The starting design is a 64-residue minibinder against a nuclear transport factor 2 family protein from Streptomyces. Structures and effects on binding alike are computed predictions, presumably reasonable but not measured.

Target: MTGHATGERLGTGLTDPAVLYTQVQQFYAHQIALLDDLRAEEFAATFTVAGIFTPSPATPPLHGRAAIAAALRAAHERKFGTEPVRRRHWFTMLRVDSGPAGTLRTRCSTLVAVTRPWDPNPVIGPSAVVEDVLVHGDDGTLFTLERRVTPDHLSF

Starting design: MNYDNLDKYSDEELEEYAEIQYEINKKVGDPEEMKELREKLAKAKSPKERLEILLSFADRYSLF

In silico complex, binder last:
Amino acid sequence: MTGHATGERLGTGLTDPAVLYTQVQQFYAHQIALLDDLRAEEFAATFTVAGIFTPSPATPPLHGRAAIAAALRAAHERKFGTEPVRRRHWFTMLRVDSGPAGTLRTRCSTLVAVTRPWDPNPVIGPSAVVEDVLVHGDDGTLFTLERRVTPDHLSF
Amino acid sequence: MNYDNLDKYSDEELEEYAEIQYEINKKVGDPEEMKELREKLAKAKSPKERLEILLSFADRYSLF
Repeated sequence: MTGHATGERLGTGLTDPAVLYTQVQQFYAHQIALLDDLRAEEFAATFTVAGIFTPSPATPPLHGRAAIAAALRAAHERKFGTEPVRRRHWFTMLRVDSGPAGTLRTRCSTLVAVTRPWDPNPVIGPSAVVEDVLVHGDDGTLFTLERRVTPDHLSF
Repeated sequence: MNYDNLDKYSDEELEEYAEIQYEINKKVGDPEEMKELREKLAKAKSPKERLEILLSFADRYSLF
């Protein structure tokens, strides 16, 4: 992001790149907490109604909130069943760029830690790059329009 | 596709989804993983079970 004109005056006119960066950070803090807590419907509601989530190259794209919520629950069940685990997604090294039609394009380096009871040492899953297209809703809140995940071991 | 309840889909639909998913797994899986996958698929008794096995392998790398 290069330095553009100063931020919002009234309504949704010009927005300072530093303000956008902070807004995106806050959005991910909220969204990822929902994901880690398996609040599947609330997590899916942070996507647009027609949002698309591709959780890996090995997975067909998930279209819409119902599909995203269902896939999250099903994937957790397949992977862990009823096993007590704590997942912690770390979205780091955030980059925010402008996209077409007022969208934001973001990129994060990500890790997921899985912690089990009585073992302080988490197991770290594959590292990945997450690339999102974000949009503003009518009230200026952010939603994910598209998320694409590329695990590092599958991107050589 | 609604991954929450595969029972709402016909065997024909599940077979179609499984075929699509297999080609995706094949494209991204290394030879050892694909050997393991094919061994498990050989033991599957239904299109639903095949799709569940395929999704489990895909889960290894998905960010959920």

The binder tucks its last residues, Leu63 and Phe64, among largely nonpolar target side chains. Its first helix lies along the target loop from Pro57 to Pro60, and its third helix meets target Arg78, Lys79, His153 and Leu154. In its N-terminal loop, Tyr3 and Asp4 rest against the target helix bearing Ala70, Ala71 and Arg73.

## Step 1: D59F/R60I

In the binder's third helix, Asp59 packs against target Ala75, forms a salt bridge with Arg78 and makes a backbone hydrogen bond to Lys79. Binder Arg60 only grazes target Pro126. Swapped into the starting design, D59F/R60I is predicted to impair binding severely. No reliable pose emerges. Losing the salt bridge is a plausible cause, though neither edit is tested alone.

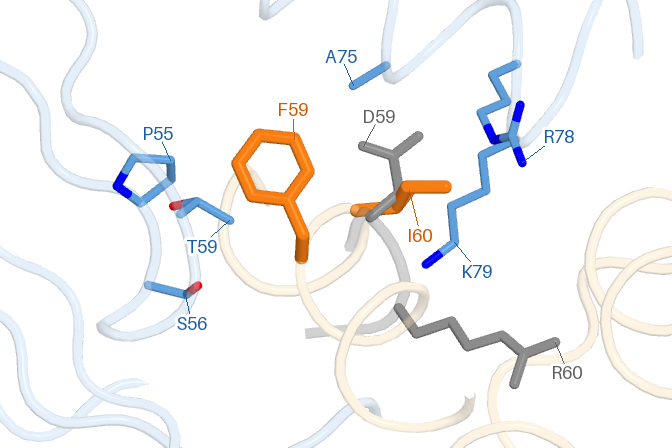
D59F/R60I, with old side chains in gray, new ones in orange, and target residues including Ala75, Arg78 and Lys79 in blue. Throughout, dashed lines are the polar contacts of just the one model drawn; the text follows the consensus of the predictions, so the two can differ.

## Step 2: Y3L/F64N

Binder Tyr3 rests on target Leu62 and Ala71, while binder Phe64 nestles among target Phe53, Pro55, Leu62, Ala71, Leu72 and Ala75. Y3L/F64N likely makes a far poorer binder than the working design, which is still the starting sequence. The variant cannot be placed with confidence. A small, polar asparagine probably cannot fill the greasy pocket that holds the phenyl ring.

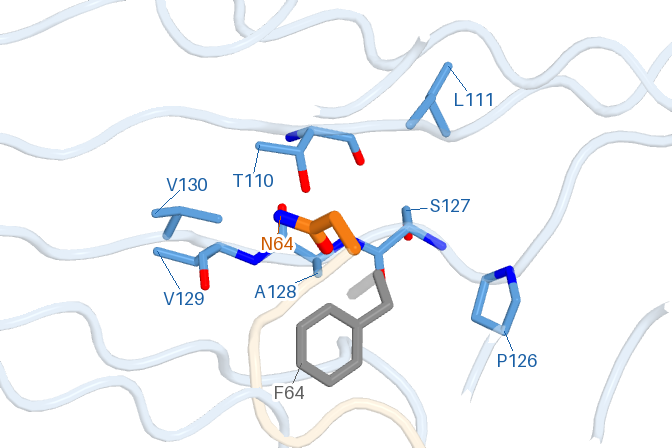
F64N laid onto the earlier pose, with target Thr110, Pro126, Ala128 and Val130.

## Step 3: Y3M/L63R

Tyr3 changes again, now with binder Leu63, which contacts target His89, Phe91, Val112 and Val149 and hydrogen-bonds to Pro55, backbone to backbone. Carrying Y3M/L63R, the design is predicted to bind much more weakly. Its pose is uncertain, but burying arginine's charge against these mostly nonpolar strands would presumably be costly.

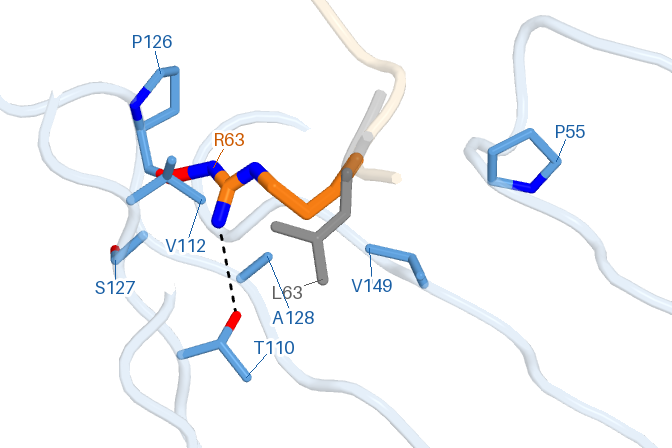
L63R with target Pro55, Thr110, Val112 and Val149.

## Step 4: N2L/S62R

These binder loop residues make only glancing contact, Asn2 with target Ala70 and Ser62 with target Pro55, Ser56 and Lys79. Introduced into the working design, N2L/S62R is expected to impair binding. There is no dependable pose to explain why, though the new arginine might repel target Lys79.

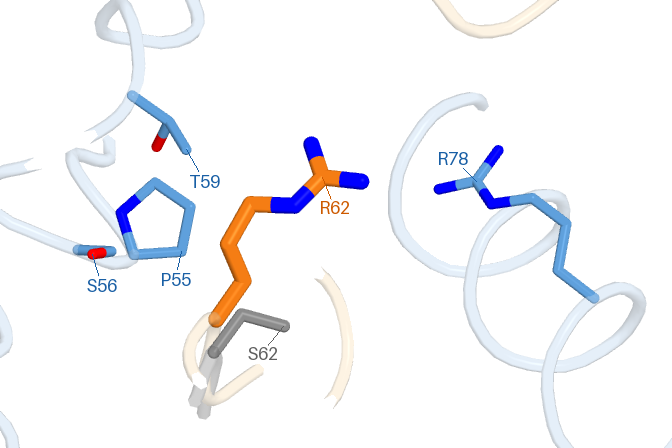
S62R with target Pro55, Ser56, Thr59 and Arg78.

## Step 5: Y3F/S62H

Binder Tyr3, against target Leu62 and Ala71, loses its hydroxyl, and binder Ser62, beside target Pro55, gains a ring. Y3F/S62H likely gives a much poorer binder than the working design. The prediction settles on no clear arrangement, so the missing hydroxyl and crowding by histidine both remain possible causes.

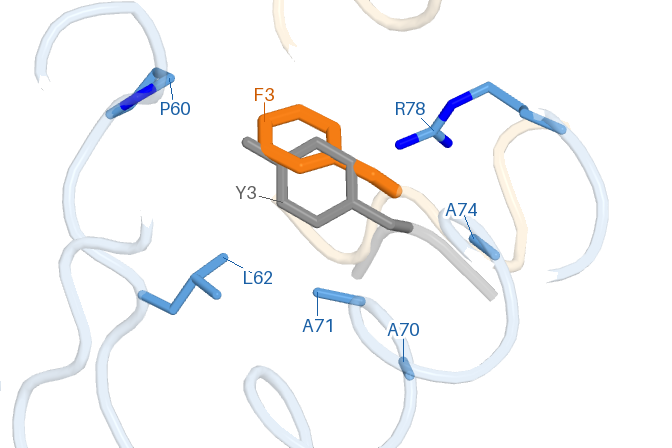
Y3F laid onto the earlier pose, with target Leu62, Ala70 and Ala71.

## Step 6: I24M

Ile24, in the binder's first helix, lies against target Ala58 and Pro60. With I24M, the binder is predicted to hold more tightly, and this becomes the working design. Met24 keeps both contacts and adds target Thr59, suggesting that a longer, flexible side chain follows this loop better.

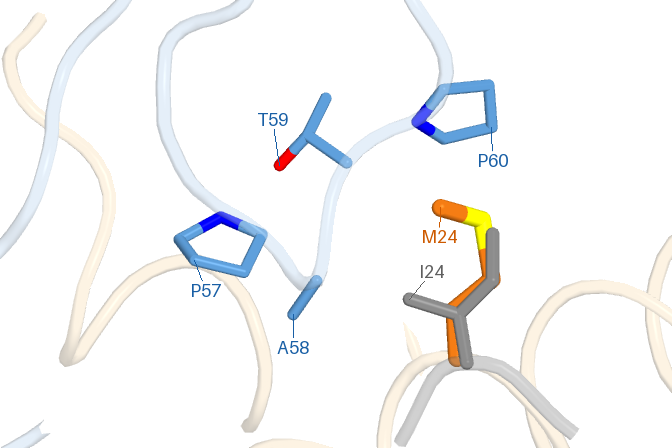
I24M with target Pro57, Ala58, Thr59 and Pro60.

## Step 7: Y61S/L63M/F64Y

At the binder's C-terminal end, Tyr61 leans on target His153, Leu63 covers the target strands around His89, and Phe64 fills the pocket by target Phe53. Swapped into the working design, Y61S/L63M/F64Y sharply reduces predicted binding. No trustworthy pose results. Serine gives up an aromatic surface and tyrosine may push a hydroxyl into a nonpolar pocket, but the three effects cannot be separated.

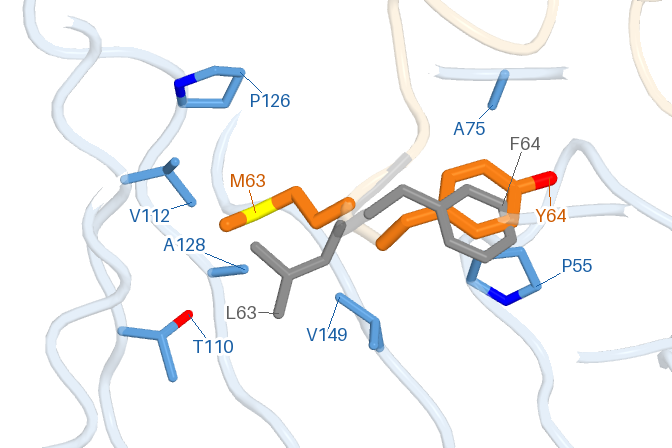
F64Y and L63M with target Pro55, Ala75, Val112 and Val149.

## Step 8: N2D/S62N/L63I

Binder Asn2 skims target Ala70, and binder Ser62 skims target Pro55 and Ser56. Binder Leu63 sits on target His89, Phe91, Thr110 and Val149. N2D/S62N/L63I likely makes a better binder, and all three edits are carried forward.

Asp2 remains peripheral. Asn62 packs against target Pro55 and hydrogen-bonds to Lys79 through both backbone and side chain. Ile63 contacts target Val112 and Val149, and its backbone bond shifts from target Pro55 to His89. Binder Phe64 loses touch with target Leu62. The bonds to Lys79 may explain the gain, although no edit is isolated.

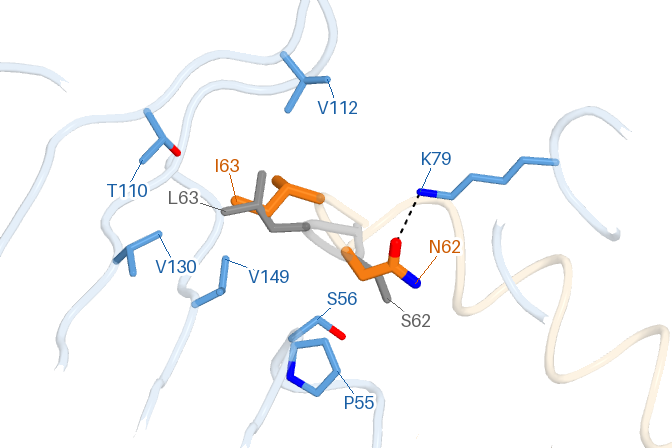
L63I and S62N with target Pro55, Lys79, Val112 and Val149.

## Step 9: L55K/A58L/F64Y

Binder Leu55 lies against target Arg78, binder Ala58 brushes target Ser56, Ala58 and Thr59, and binder Phe64 occupies its pocket. Carrying L55K/A58L/F64Y, the binder is expected to be far weaker than the working design. Its placement is unresolved. Charge repulsion at position 55 or crowding at 58 could contribute, and a second large loss involving F64Y casts suspicion on the added hydroxyl.

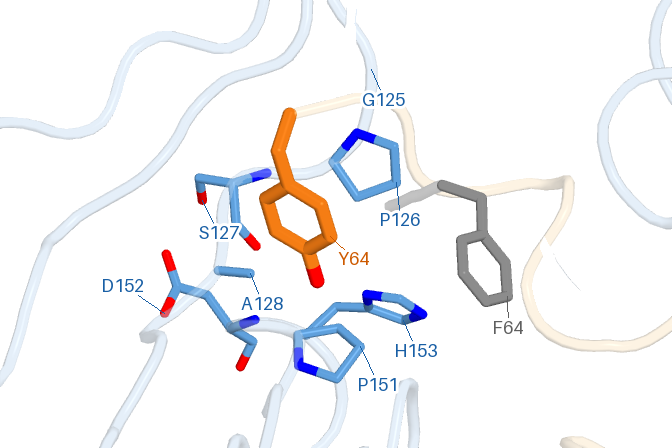
F64Y laid onto the earlier pose, with target Pro126, Ala128, Pro151 and His153.

## Step 10: D4E/I20E

Binder Asp4 touches target Ala70 and forms a salt bridge with Arg73, while binder Ile20 has no consistent partner. Placed in the working design, D4E/I20E leaves predicted binding about the same and is not kept. Glu4 reproduces the aspartate's contacts and Glu20 finds no steady ones, which probably explains the tie.

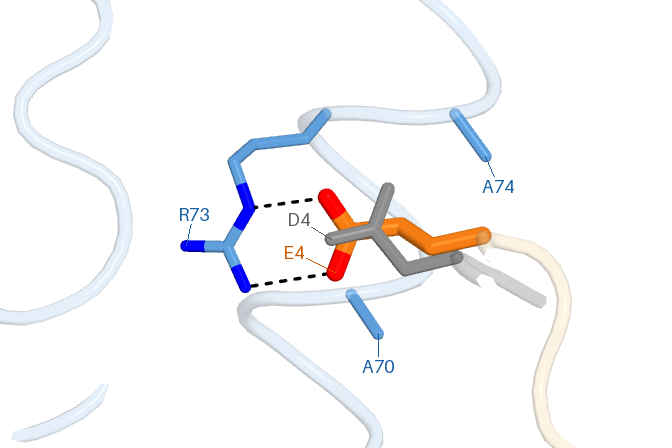
D4E with target Ala70, Arg73 and Ala74.

## Step 11: Q21I

Gln21, in the binder's first helix, hydrogen-bonds to the backbone of target Ala58. Q21I likely yields a poorer binder and is dropped. Ile21 rests on target Pro60 and binder Asn25 takes over the hydrogen bond, while binder Val28 leaves target Pro57 and Ala58. The exchange seems unfavorable in this sequence, though the contacts alone do not say why.

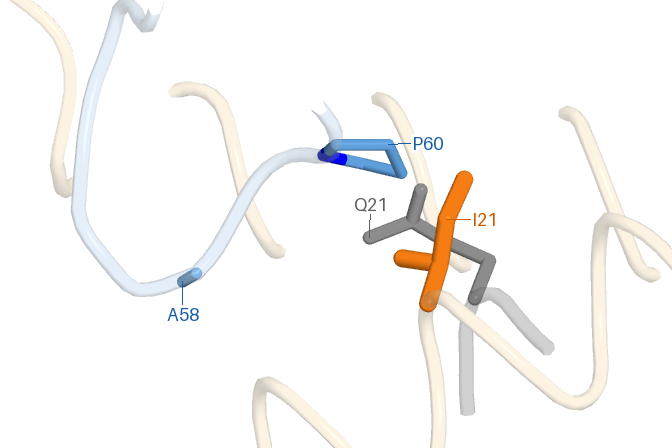
Q21I with target Ala58 and Pro60.

## Step 12: Y3E/M24I/N62S

Binder Tyr3, on target Leu62 and Ala71, becomes acidic. Binder Met24, spanning target Ala58 to Pro60, and binder Asn62, on target Pro55 and Lys79, revert to their starting identities. With Y3E/M24I/N62S, binding is predicted to be weaker.

Glu3 gains a salt bridge with target Arg78 but loses Leu62. Ile24 touches the same residues as methionine, and Ser62 retains only the backbone bond to target Lys79. The new charge pair apparently cannot make up for the lost ring and the two reversions.

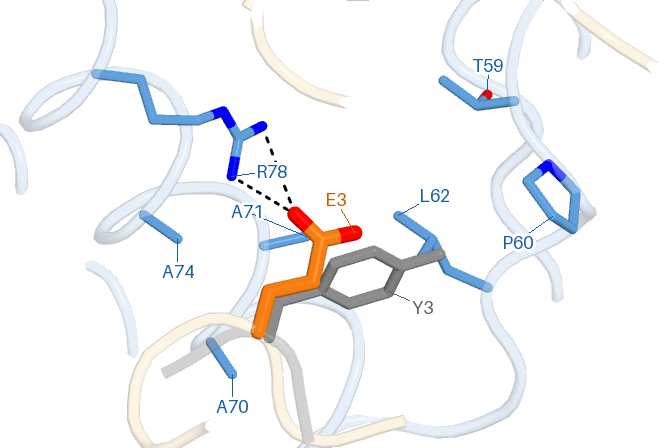
Y3E with target Leu62, Ala71 and Arg78.

## Step 13: S56T

Ser56, in the binder's third helix, just reaches target Arg78. Swapped into the working design, S56T does not appreciably alter predicted binding and is left out. Threonine makes the same faint contact, so its extra methyl probably has little to engage.

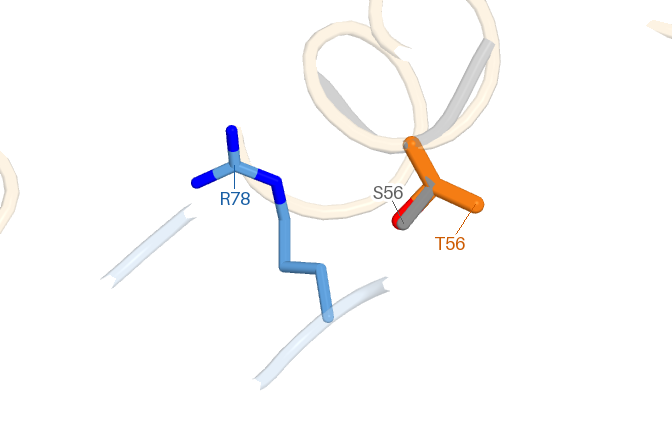
S56T with target Arg78.

## Step 14: Y3I/N25D/S56D

Binder Tyr3 contacts target Leu62 and Ala71, while binder Asn25 and Ser56 lightly touch target Ala58 and Arg78, respectively. Y3I/N25D/S56D likely produces a far poorer binder than the working design.

Ile3 trades target Leu62 for Ala74, and both aspartates stay marginal. Binder Asp4 loses its packing against target Arg73, as does binder Ile63 against target Val112. Removing the ring may matter, but these shifts hardly explain so large a drop.

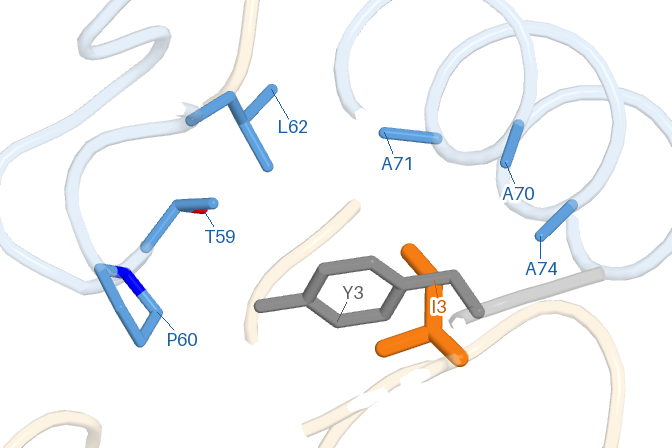
Y3I with target Leu62, Ala71 and Ala74.

## Step 15: D4E/Q21I

Binder Asp4 pairs with target Arg73, and binder Gln21 bonds to the backbone of target Ala58. Carrying D4E/Q21I, the binder is predicted to be stronger, and it becomes the working design.

Glu4 keeps the salt bridge. As in step 11, Ile21 meets target Pro60, binder Asn25 bonds to target Ala58, and binder Val28 leaves that loop. Binder Tyr17 now also settles on Pro60, and binder Asn62 moves a hydrogen bond from target Lys79 to target Ser56. Since Q21I loses alone and D4E/I20E ties, the benefit seems to depend on the combination, for reasons the contacts leave unclear.

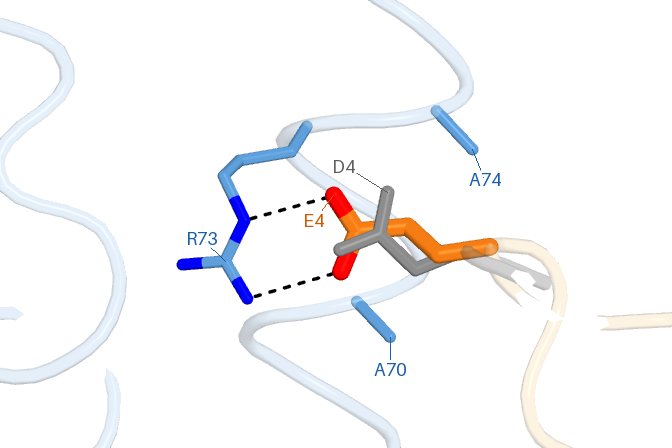
D4E with target Ala70, Arg73 and Ala74.

## Step 16: Y17R/I20E

In the binder's first helix, Tyr17 rests on target Pro60 and Ile20 grazes it. Added to the working design, Y17R/I20E boosts predicted binding and is kept.

Both new side chains pack against Pro60. Binder Asn62 regains its bond to target Lys79 at the expense of target Ser56 and Thr59. Binder Ile63 contacts target Val112 and bonds to His89 in place of Pro55. Arg17 and Glu20 sit about a helical turn apart, so they may pair their charges while their methylene groups cover the proline.

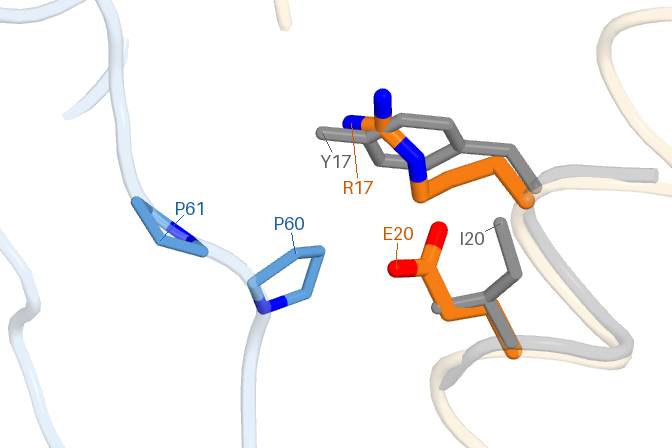
Y17R/I20E with target Pro60 and Pro61.

## What the predictions favor

The best design comes from step 16. It carries N2D/D4E/Y17R/I20E/Q21I/I24M/S62N/L63I, has a confidently modelled interface, and is predicted to bind far better than the start.

Final design: MDYENLDKYSDEELEERAEEIYEMNKKVGDPEEMKELREKLAKAKSPKERLEILLSFADRYNIF

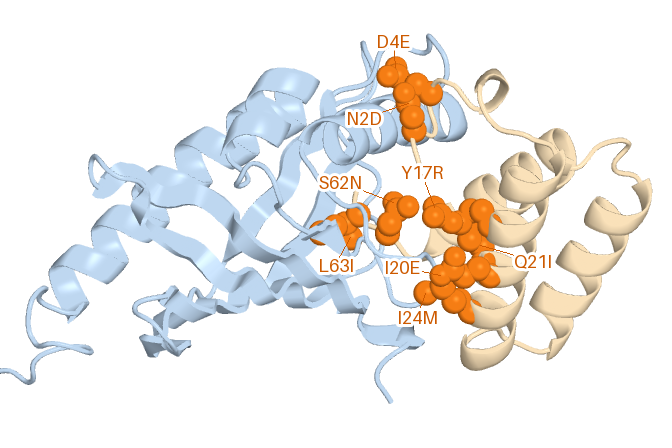
The final complex, with the target in pale blue, the binder in pale orange, and side chains that differ from the start as orange spheres.

The predictions favor a nonpolar binder tail, with Phe64 in the pocket lined by target Phe53, Leu72 and Ala75, and an aliphatic residue such as Ile63 on target Val112 and Val149. They also favor polar partners for the target's basic helix: binder Glu4, Asp59 and Asn62 meet target Arg73, Arg78 and Lys79, respectively. Around target Pro60, they reward broad coverage by binder Arg17, Glu20, Ile21 and Met24, with Ile21 helping only alongside Glu4.

Binder Tyr3, Leu55, Asp59, Tyr61 and Phe64 are best left in place. Every variant replacing one is predicted to bind worse, though always with other edits present. With the same caveat, the predictions argue against polar groups at binder position 64, a positive charge at 63, and large side chains such as arginine or histidine at 62.